# Substitutions in a nanobody against a helix-turn-helix protein

The target is a helix-turn-helix domain-containing protein from Actinomycetes.

Target sequence: MTRSNARRVVIGSMTIEDVMADLGIARSTFYEWRAKNRAPRCRRLPNGKIRVRIADYESWLDSLSEEAA

Starting nanobody, numbered sequentially along the chain: QVQLVESGGGLVQAGGSLRLSCAASGRTSSIRVMGWFRQAPGKEREFVAAITRRLGSTYYADSVKGRFTISRDNAKNTVYLQMNSLKPEDTAVYYCAASTKYLDYIEEEDFDYWGQGTQVTVSS

In silico complex, binder last:
Amino acid sequence: MTRSNARRVVIGSMTIEDVMADLGIARSTFYEWRAKNRAPRCRRLPNGKIRVRIADYESWLDSLSEEAA
Amino acid sequence: QVQLVESGGGLVQAGGSLRLSCAASGRTSSIRVMGWFRQAPGKEREFVAAITRRLGSTYYADSVKGRFTISRDNAKNTVYLQMNSLKPEDTAVYYCAASTKYLDYIEEEDFDYWGQGTQVTVSS
Repeated sequence: MTRSNARRVVIGSMTIEDVMADLGIARSTFYEWRAKNRAPRCRRLPNGKIRVRIADYESWLDSLSEEAA
Repeated sequence: QVQLVESGGGLVQAGGSLRLSCAASGRTSSIRVMGWFRQAPGKEREFVAAITRRLGSTYYADSVKGRFTISRDNAKNTVYLQMNSLKPEDTAVYYCAASTKYLDYIEEEDFDYWGQGTQVTVSS
């Protein structure tokens, strides 16, 4: 999708590498969390690449918070 | 209930800089995105910049990229807009806005809370 005058600003997605860097974790740790359903919601593209919507990552981070909502 | 209070507006010569601040108070833990919109006389309000709460991912309108920088201080529940290389066409009322939603797109309608606005005037 290209940007145009009629288009809204897209917030976007992260790669696994982006998530690993943000969390400061190894790739093996990320896949361990994913296998145990403790990782952010992921989407698999037709080419096999994995993406995480920023909205889903933000929501996942909030689910880890011990702060009152 | 969230309240937003802008500050830092004023009159500046073209090429100059200003820094706007927006302090949030109330139920600030519900805020997911904060940002800035602006409205020039006789024009529709337009998006300027936004930042997400957890990641701090930033987004800019094409007209301000490279000149404006949005940043945050979560400890103070405050966002800032550093405006450099100001042009007369940047003259507008600047509004701070906050959304409580996890957004995929920046749309004005999804921002639930708005400040009263601060005037920025750029003279030649």

All structures and binding effects described here are computer predictions, not measurements.

## 1. Y102→N

Binder Y102, in CDR3, lies against the target's helical residues A55, E58, S59 and D62, and hydrogen-bonds to D62. With asparagine, the modelled interaction gets much weaker, and no reliable bound arrangement emerges. The small amide probably cannot cover the surface that the ring spans.

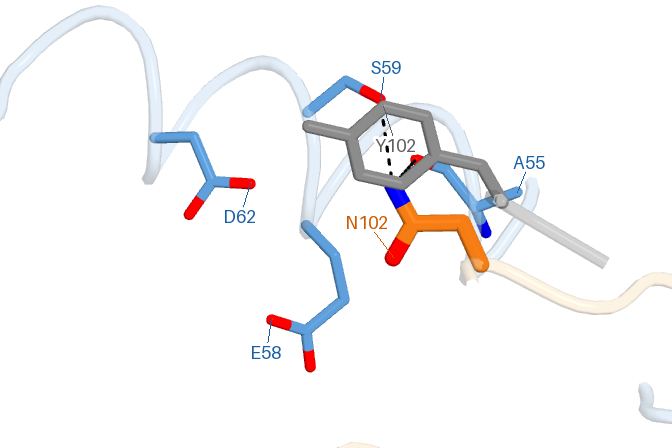
Y102→N near target A55, E58, S59 and D62, with the old side chain gray, the new one orange and target residues blue. Dashes in these pictures mark polar contacts in a single prediction; a bond that most other predictions lack is treated as absent in the text.

## 2. S29→T + R54→I

Binder S29 has no lasting target contact. R54, in CDR2, rests on target E58 and L61, hydrogen-bonds to E58 through its backbone and forms a salt bridge with D62.

Together the substitutions weaken the modelled interaction. Isoleucine keeps the packing and backbone bond but loses the salt bridge, while binder L55 shifts from target M14 and I54 toward L61. The missing charge is a plausible cause, though S29→T is not tested separately.

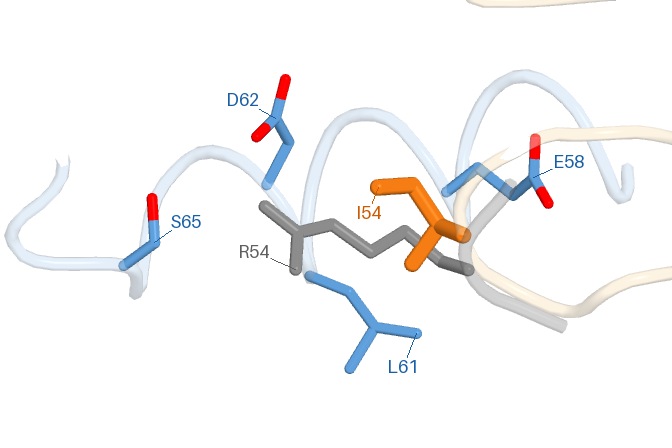
R54→I near target E58, L61, D62 and S65.

## 3. Y59→L

Binder Y59, in CDR2, covers target loop residues V9 and I11 and hydrogen-bonds to the I11 backbone. The modelled interaction is weaker with leucine. The packing survives but the hydrogen bond does not, which may matter when nothing replaces it.

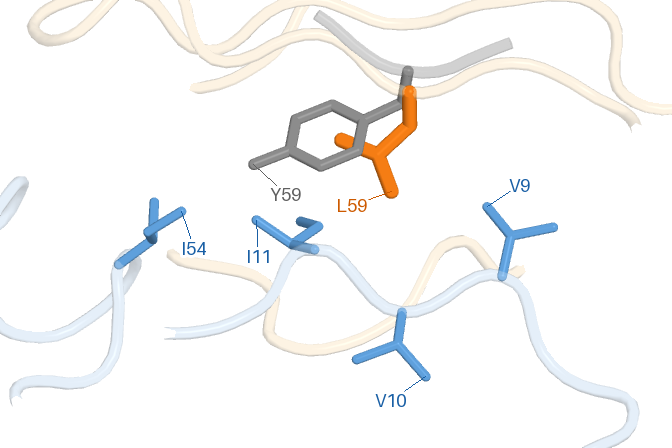
Y59→L near target V9, V10, I11 and I54.

## 4. E107→W

In CDR3, binder E107 leans on target R8 and pairs with its charge. This candidate has a far weaker modelled interaction and no dependable placement on the target. The salt bridge is no longer possible, but the real difficulty may be accommodating a bulky indole.

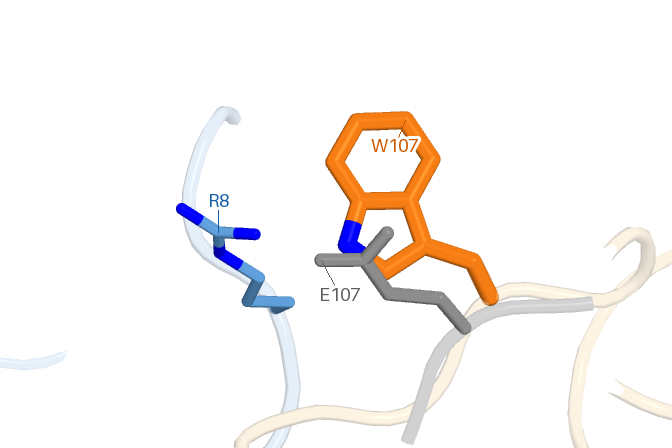
E107→W near target R8, with the variant laid onto the earlier design's pose.

## 5. R54→S

Here binder R54, the partner of target E58, L61 and D62, changes alone. The modelled interaction weakens. Serine still touches E58 and L61, but loses the backbone bond to E58 and offers D62 only a hydrogen bond. Alongside candidate 2, this suggests that the acidic patch prefers a positive charge.

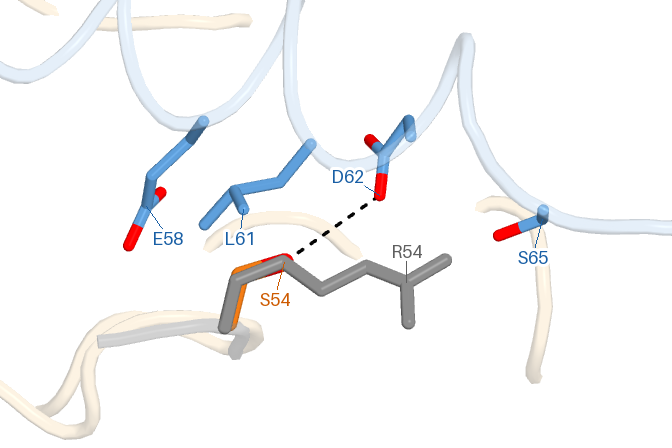
R54→S near target E58, L61, D62 and S65.

## 6. Y59→F + D104→E

Binder Y59 packs against target V9 and I11 and bonds to the I11 backbone. D104, in CDR3, makes a backbone-to-backbone hydrogen bond with I11 and a salt bridge with target R53.

The modelled interaction becomes much weaker, leaving no trustworthy pose. Removing the hydroxyl, lengthening the acid or both could be responsible.

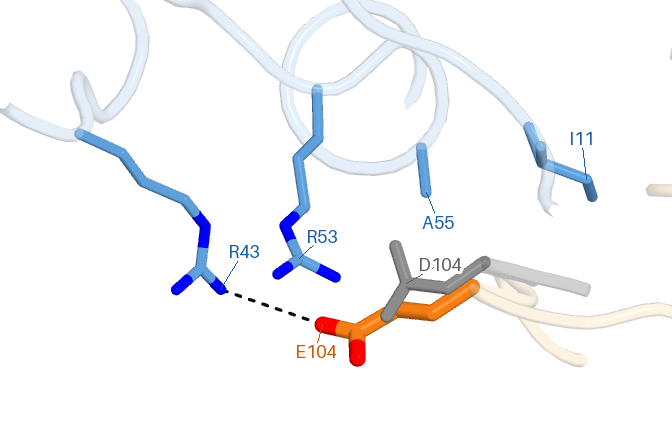
D104→E near target I11, R43, R53 and A55.

## 7. D110→S

Binder D110 lies in CDR3 without consistently touching the target. Serine strengthens the modelled interaction, and this candidate becomes the running best. S110 makes no steady contact either, so the contacts do not explain the gain; an indirect effect on the loop is possible.

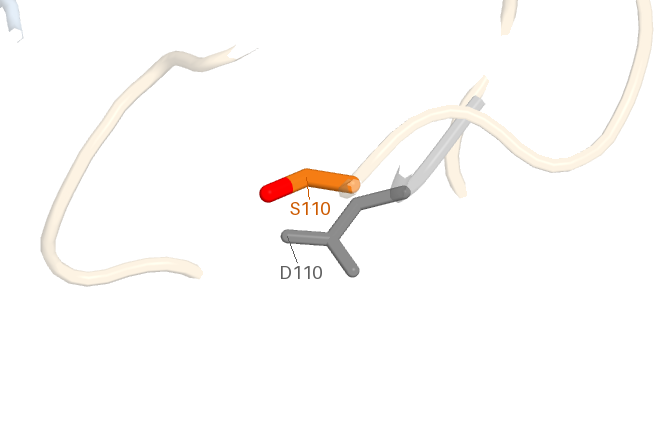
D110→S, with no target residue close enough to be drawn.

## 8. S57→W

Binder S57, in CDR2, only grazes target I54. The modelled interaction gets stronger, and W57 joins S110 in the running best.

The indole settles against target S13, M14 and I54, probably burying nonpolar surface that serine leaves uncovered. Neighboring contacts also shift. Binder T52, R53 and R54 lose hydrogen bonds to target E58, while binder R32 gains a salt bridge with E58 and R54 gains one with target D22.

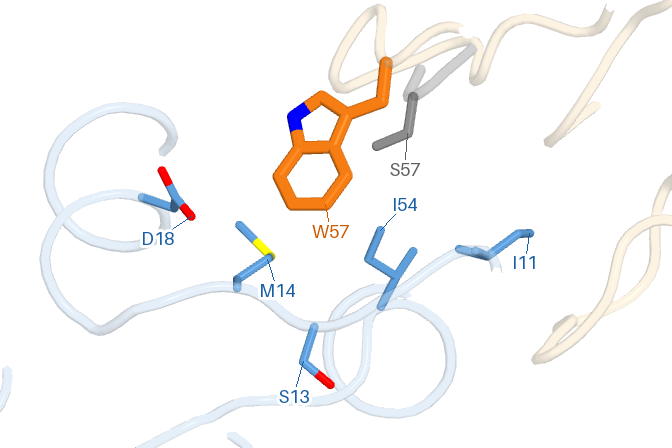
S57→W near target I11, S13, M14, D18 and I54.

## 9. Y102→H

Binder Y102 still spans target A55, E58, S59 and D62, with its hydrogen bond to D62. Histidine gives a weaker modelled interaction. It hydrogen-bonds to E58 and D62 but packs only against A55 and E58, suggesting that polar bonds cannot make up for reduced coverage of the helix.

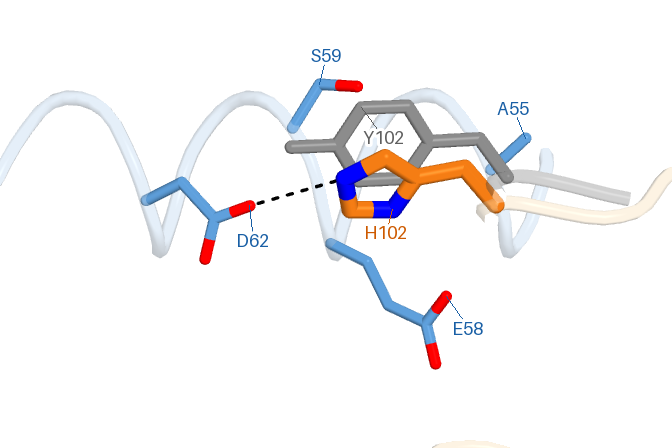
Y102→H near target A55, E58, S59 and D62.

## 10. L103→F + D104→E

Binder L103 just brushes target I11 and A55, while D104 holds the I11 backbone and pairs with target R53. The modelled interaction weakens sharply, and the binder finds no convincing position.

D104→E is shared with candidate 6, so the longer acid may fit poorly. It never appears alone, however, and the blame remains uncertain.

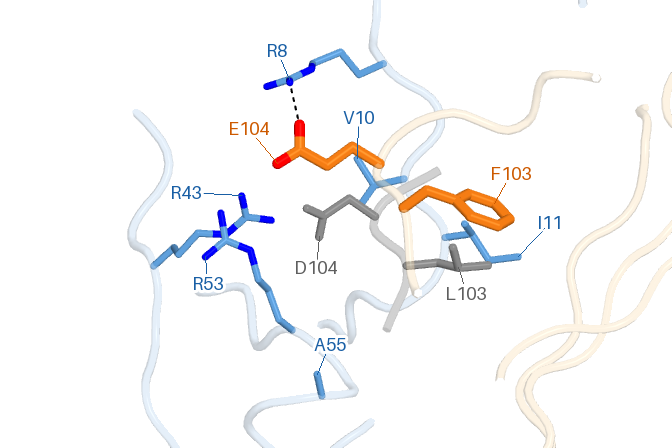
L103→F + D104→E near target R8, V10, I11, R43, R53 and A55.

## 11. L55→I + Y59→V

In the running best, binder L55 touches target M14, D22 and I54. Y59 retains its packing against target V9 and I11 and its bond to the I11 backbone. This pair makes the modelled interaction stronger, and both substitutions are carried forward.

Binder I55 rests on target M14 and Y57 and bonds through its backbone to E58. Binder T52 and R53 regain hydrogen bonds to E58, while the salt bridges gained in candidate 8 disappear.

Binder V59 keeps only the packing, as leucine did in candidate 3. Now, however, binder W57 hydrogen-bonds to the target I11 backbone, perhaps making the tyrosine dispensable. Neither substitution can be credited alone.

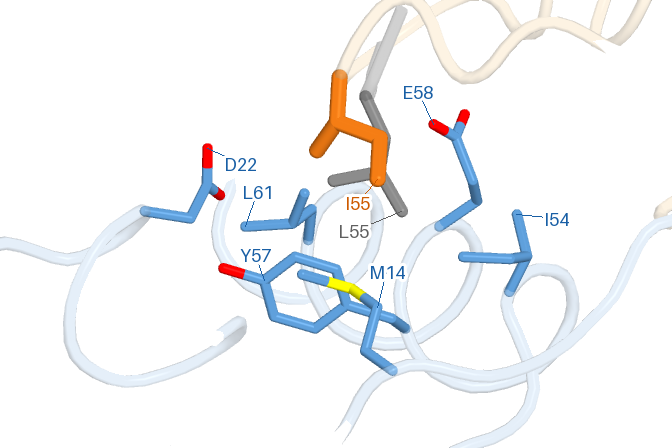
L55→I near target M14, D22, I54, Y57, E58 and L61, with the old binder laid onto the new pose.

## 12. L103→Y

Binder L103 remains in only glancing contact with target I11 and A55. With tyrosine, the modelled interaction is weaker. The ring engages them no better, and contacts gained elsewhere, including a hydrogen bond from binder Y102 to target E58, do not explain the loss. Aromatic bulk may suit this loop position poorly.

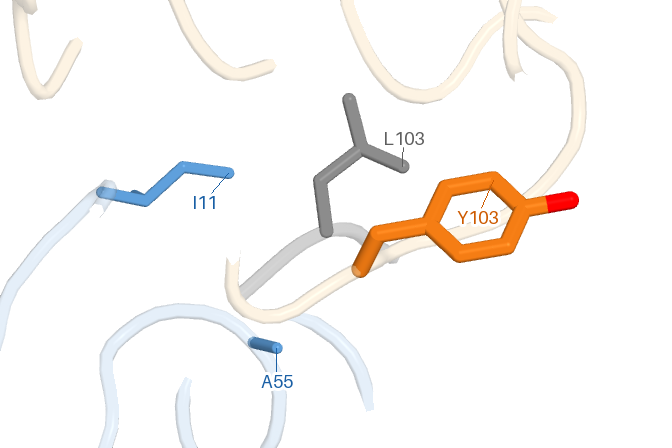
L103→Y near target I11 and A55.

## 13. E107→K

By this point, binder E107 has no persistent contact with target R8. Reversing its charge leaves the modelled interaction about the same, and E107 is retained. Lysine also stays clear of the target. The acid therefore seems unnecessary in this background, consistent with bulk being the problem in candidate 4.

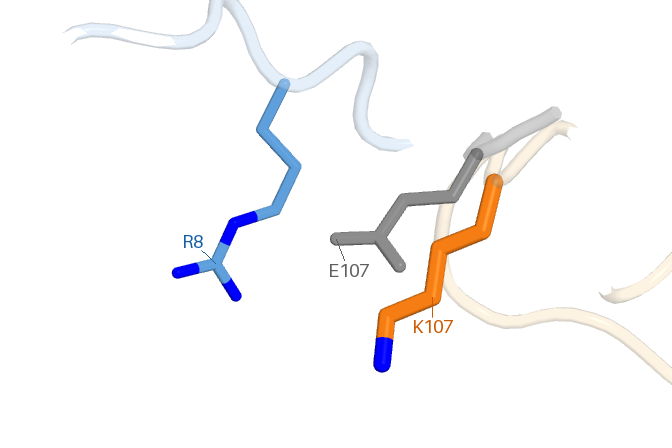
E107→K near target R8.

## 14. R54→K

Binder R54 now lies along target E58, L61 and D62, with a backbone bond to E58 and a salt bridge to D62. The modelled interaction holds roughly steady, so the running best stands. Lysine reproduces all these contacts, supporting the idea that a long, positive side chain is what matters.

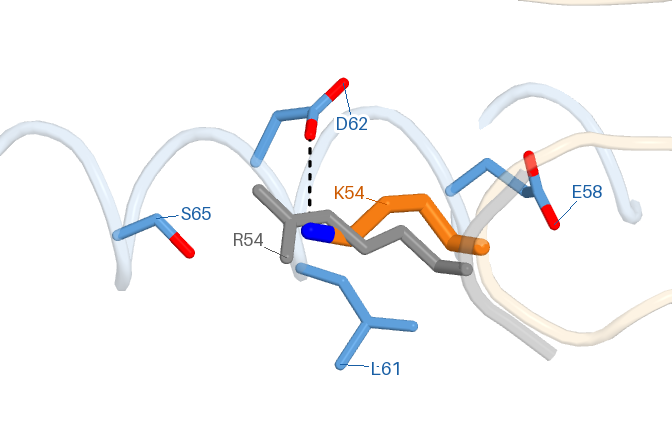
R54→K near target E58, L61, D62 and S65.

## 15. I106→L

Binder I106, in CDR3, packs against target V9 and I11 and pairs its backbone with that of V9. Little changes in the modelled interaction, and isoleucine stays. Leucine preserves these contacts, although binder V59 slips off V9. Either branching pattern seems to suit this hydrophobic patch.

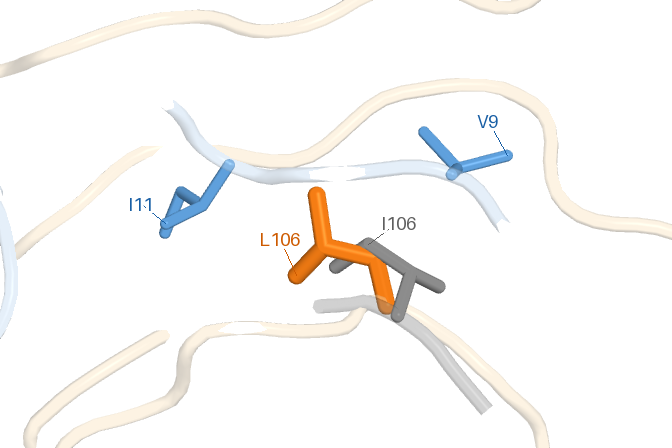
I106→L near target V9 and I11.

## 16. G56→V

Binder G56, in CDR2, scarcely meets target E58. Valine makes the modelled interaction far weaker. It has no steady target contact, and binder R54 stops packing against target D62. These small changes hardly account for the drop; the loop may need a backbone shape that glycine adopts easily and valine resists.

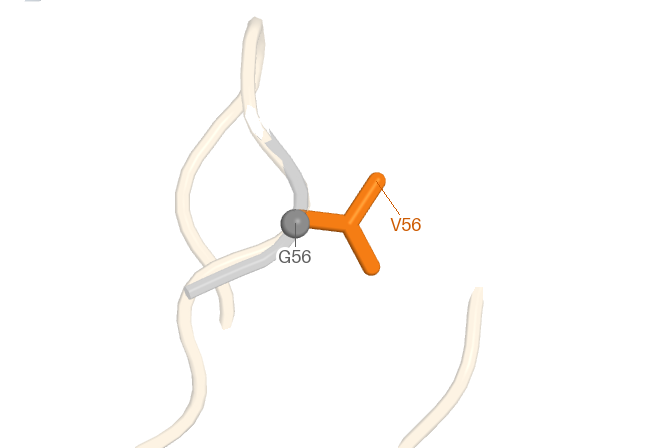
G56→V, with no target residue close enough to be drawn.

## 17. Y102→W

Binder Y102 covers target A55, E58, S59 and D62 and donates a hydrogen bond to D62. A weaker modelled interaction results from the larger ring. Tryptophan keeps the coverage but loses the hydrogen bond, and binder R32 loses its salt bridge with D62. Of the residues tried, tyrosine apparently best combines packing with a well-placed donor.

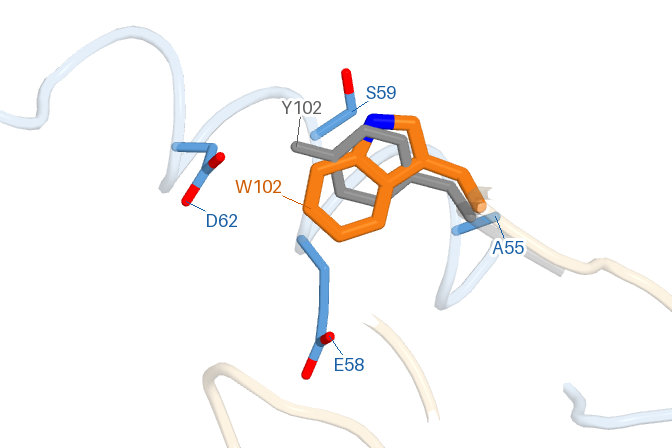
Y102→W near target A55, E58, S59 and D62.

## 18. R32→K

Binder R32, in CDR1, forms a salt bridge with target D62. The modelled interaction is essentially unchanged, and arginine remains in the running best. Lysine makes the same bridge, so either positive side chain appears adequate.

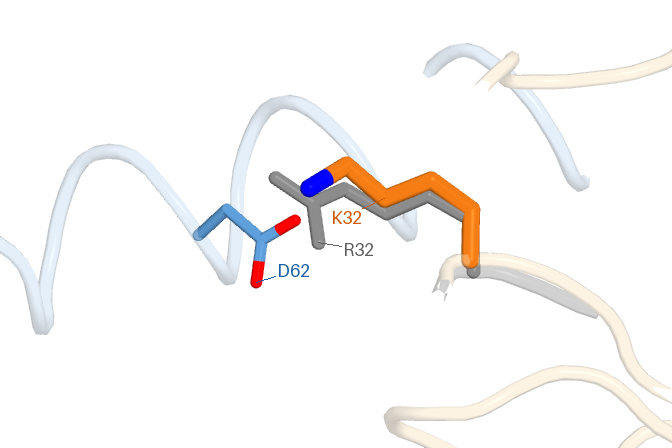
R32→K near target D62.

## The resulting design and what the target favors

The best design overall is candidate 11, carrying L55→I + S57→W + Y59→V + D110→S. Its modelled interaction is much stronger than that of the starting nanobody, and its interface is predicted with confidence.

Final sequence: QVQLVESGGGLVQAGGSLRLSCAASGRTSSIRVMGWFRQAPGKEREFVAAITRRIGWTVYADSVKGRFTISRDNAKNTVYLQMNSLKPEDTAVYYCAASTKYLDYIEEESFDYWGQGTQVTVSS

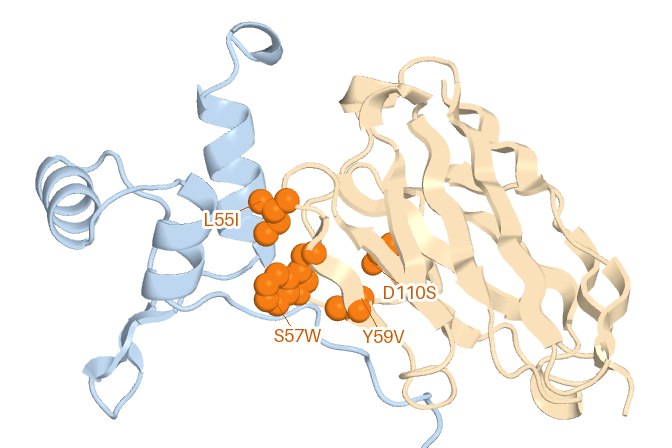
The whole final complex, with the target pale blue, the binder pale orange and side chains that differ from the start as orange spheres.

Along the target helix bearing E58 and D62, the predictions favor tyrosine at binder position 102 and a long positive side chain at 54. Arginine or lysine at binder position 32 also pairs with D62, while binder residues 52 to 55 hydrogen-bond to E58, mostly through their backbone.

Around target V9, I11, M14 and I54, they favor hydrophobic cover: tryptophan at binder position 57, isoleucine or leucine at 106, and I55 together with V59, alongside framework F47. Binder D104 and I106 pair with the target loop's backbone, and D104 also forms a salt bridge with target R53. Away from the interface, serine is preferred to aspartate at binder position 110.

In the binder, the predictions argue against valine in place of G56, aromatic rings at 103, tryptophan at 107, an uncharged residue at 54, and asparagine, histidine or tryptophan at 102. They also suggest caution about lengthening D104, or removing the hydrogen bond from Y59 to the target I11 backbone without supplying a replacement.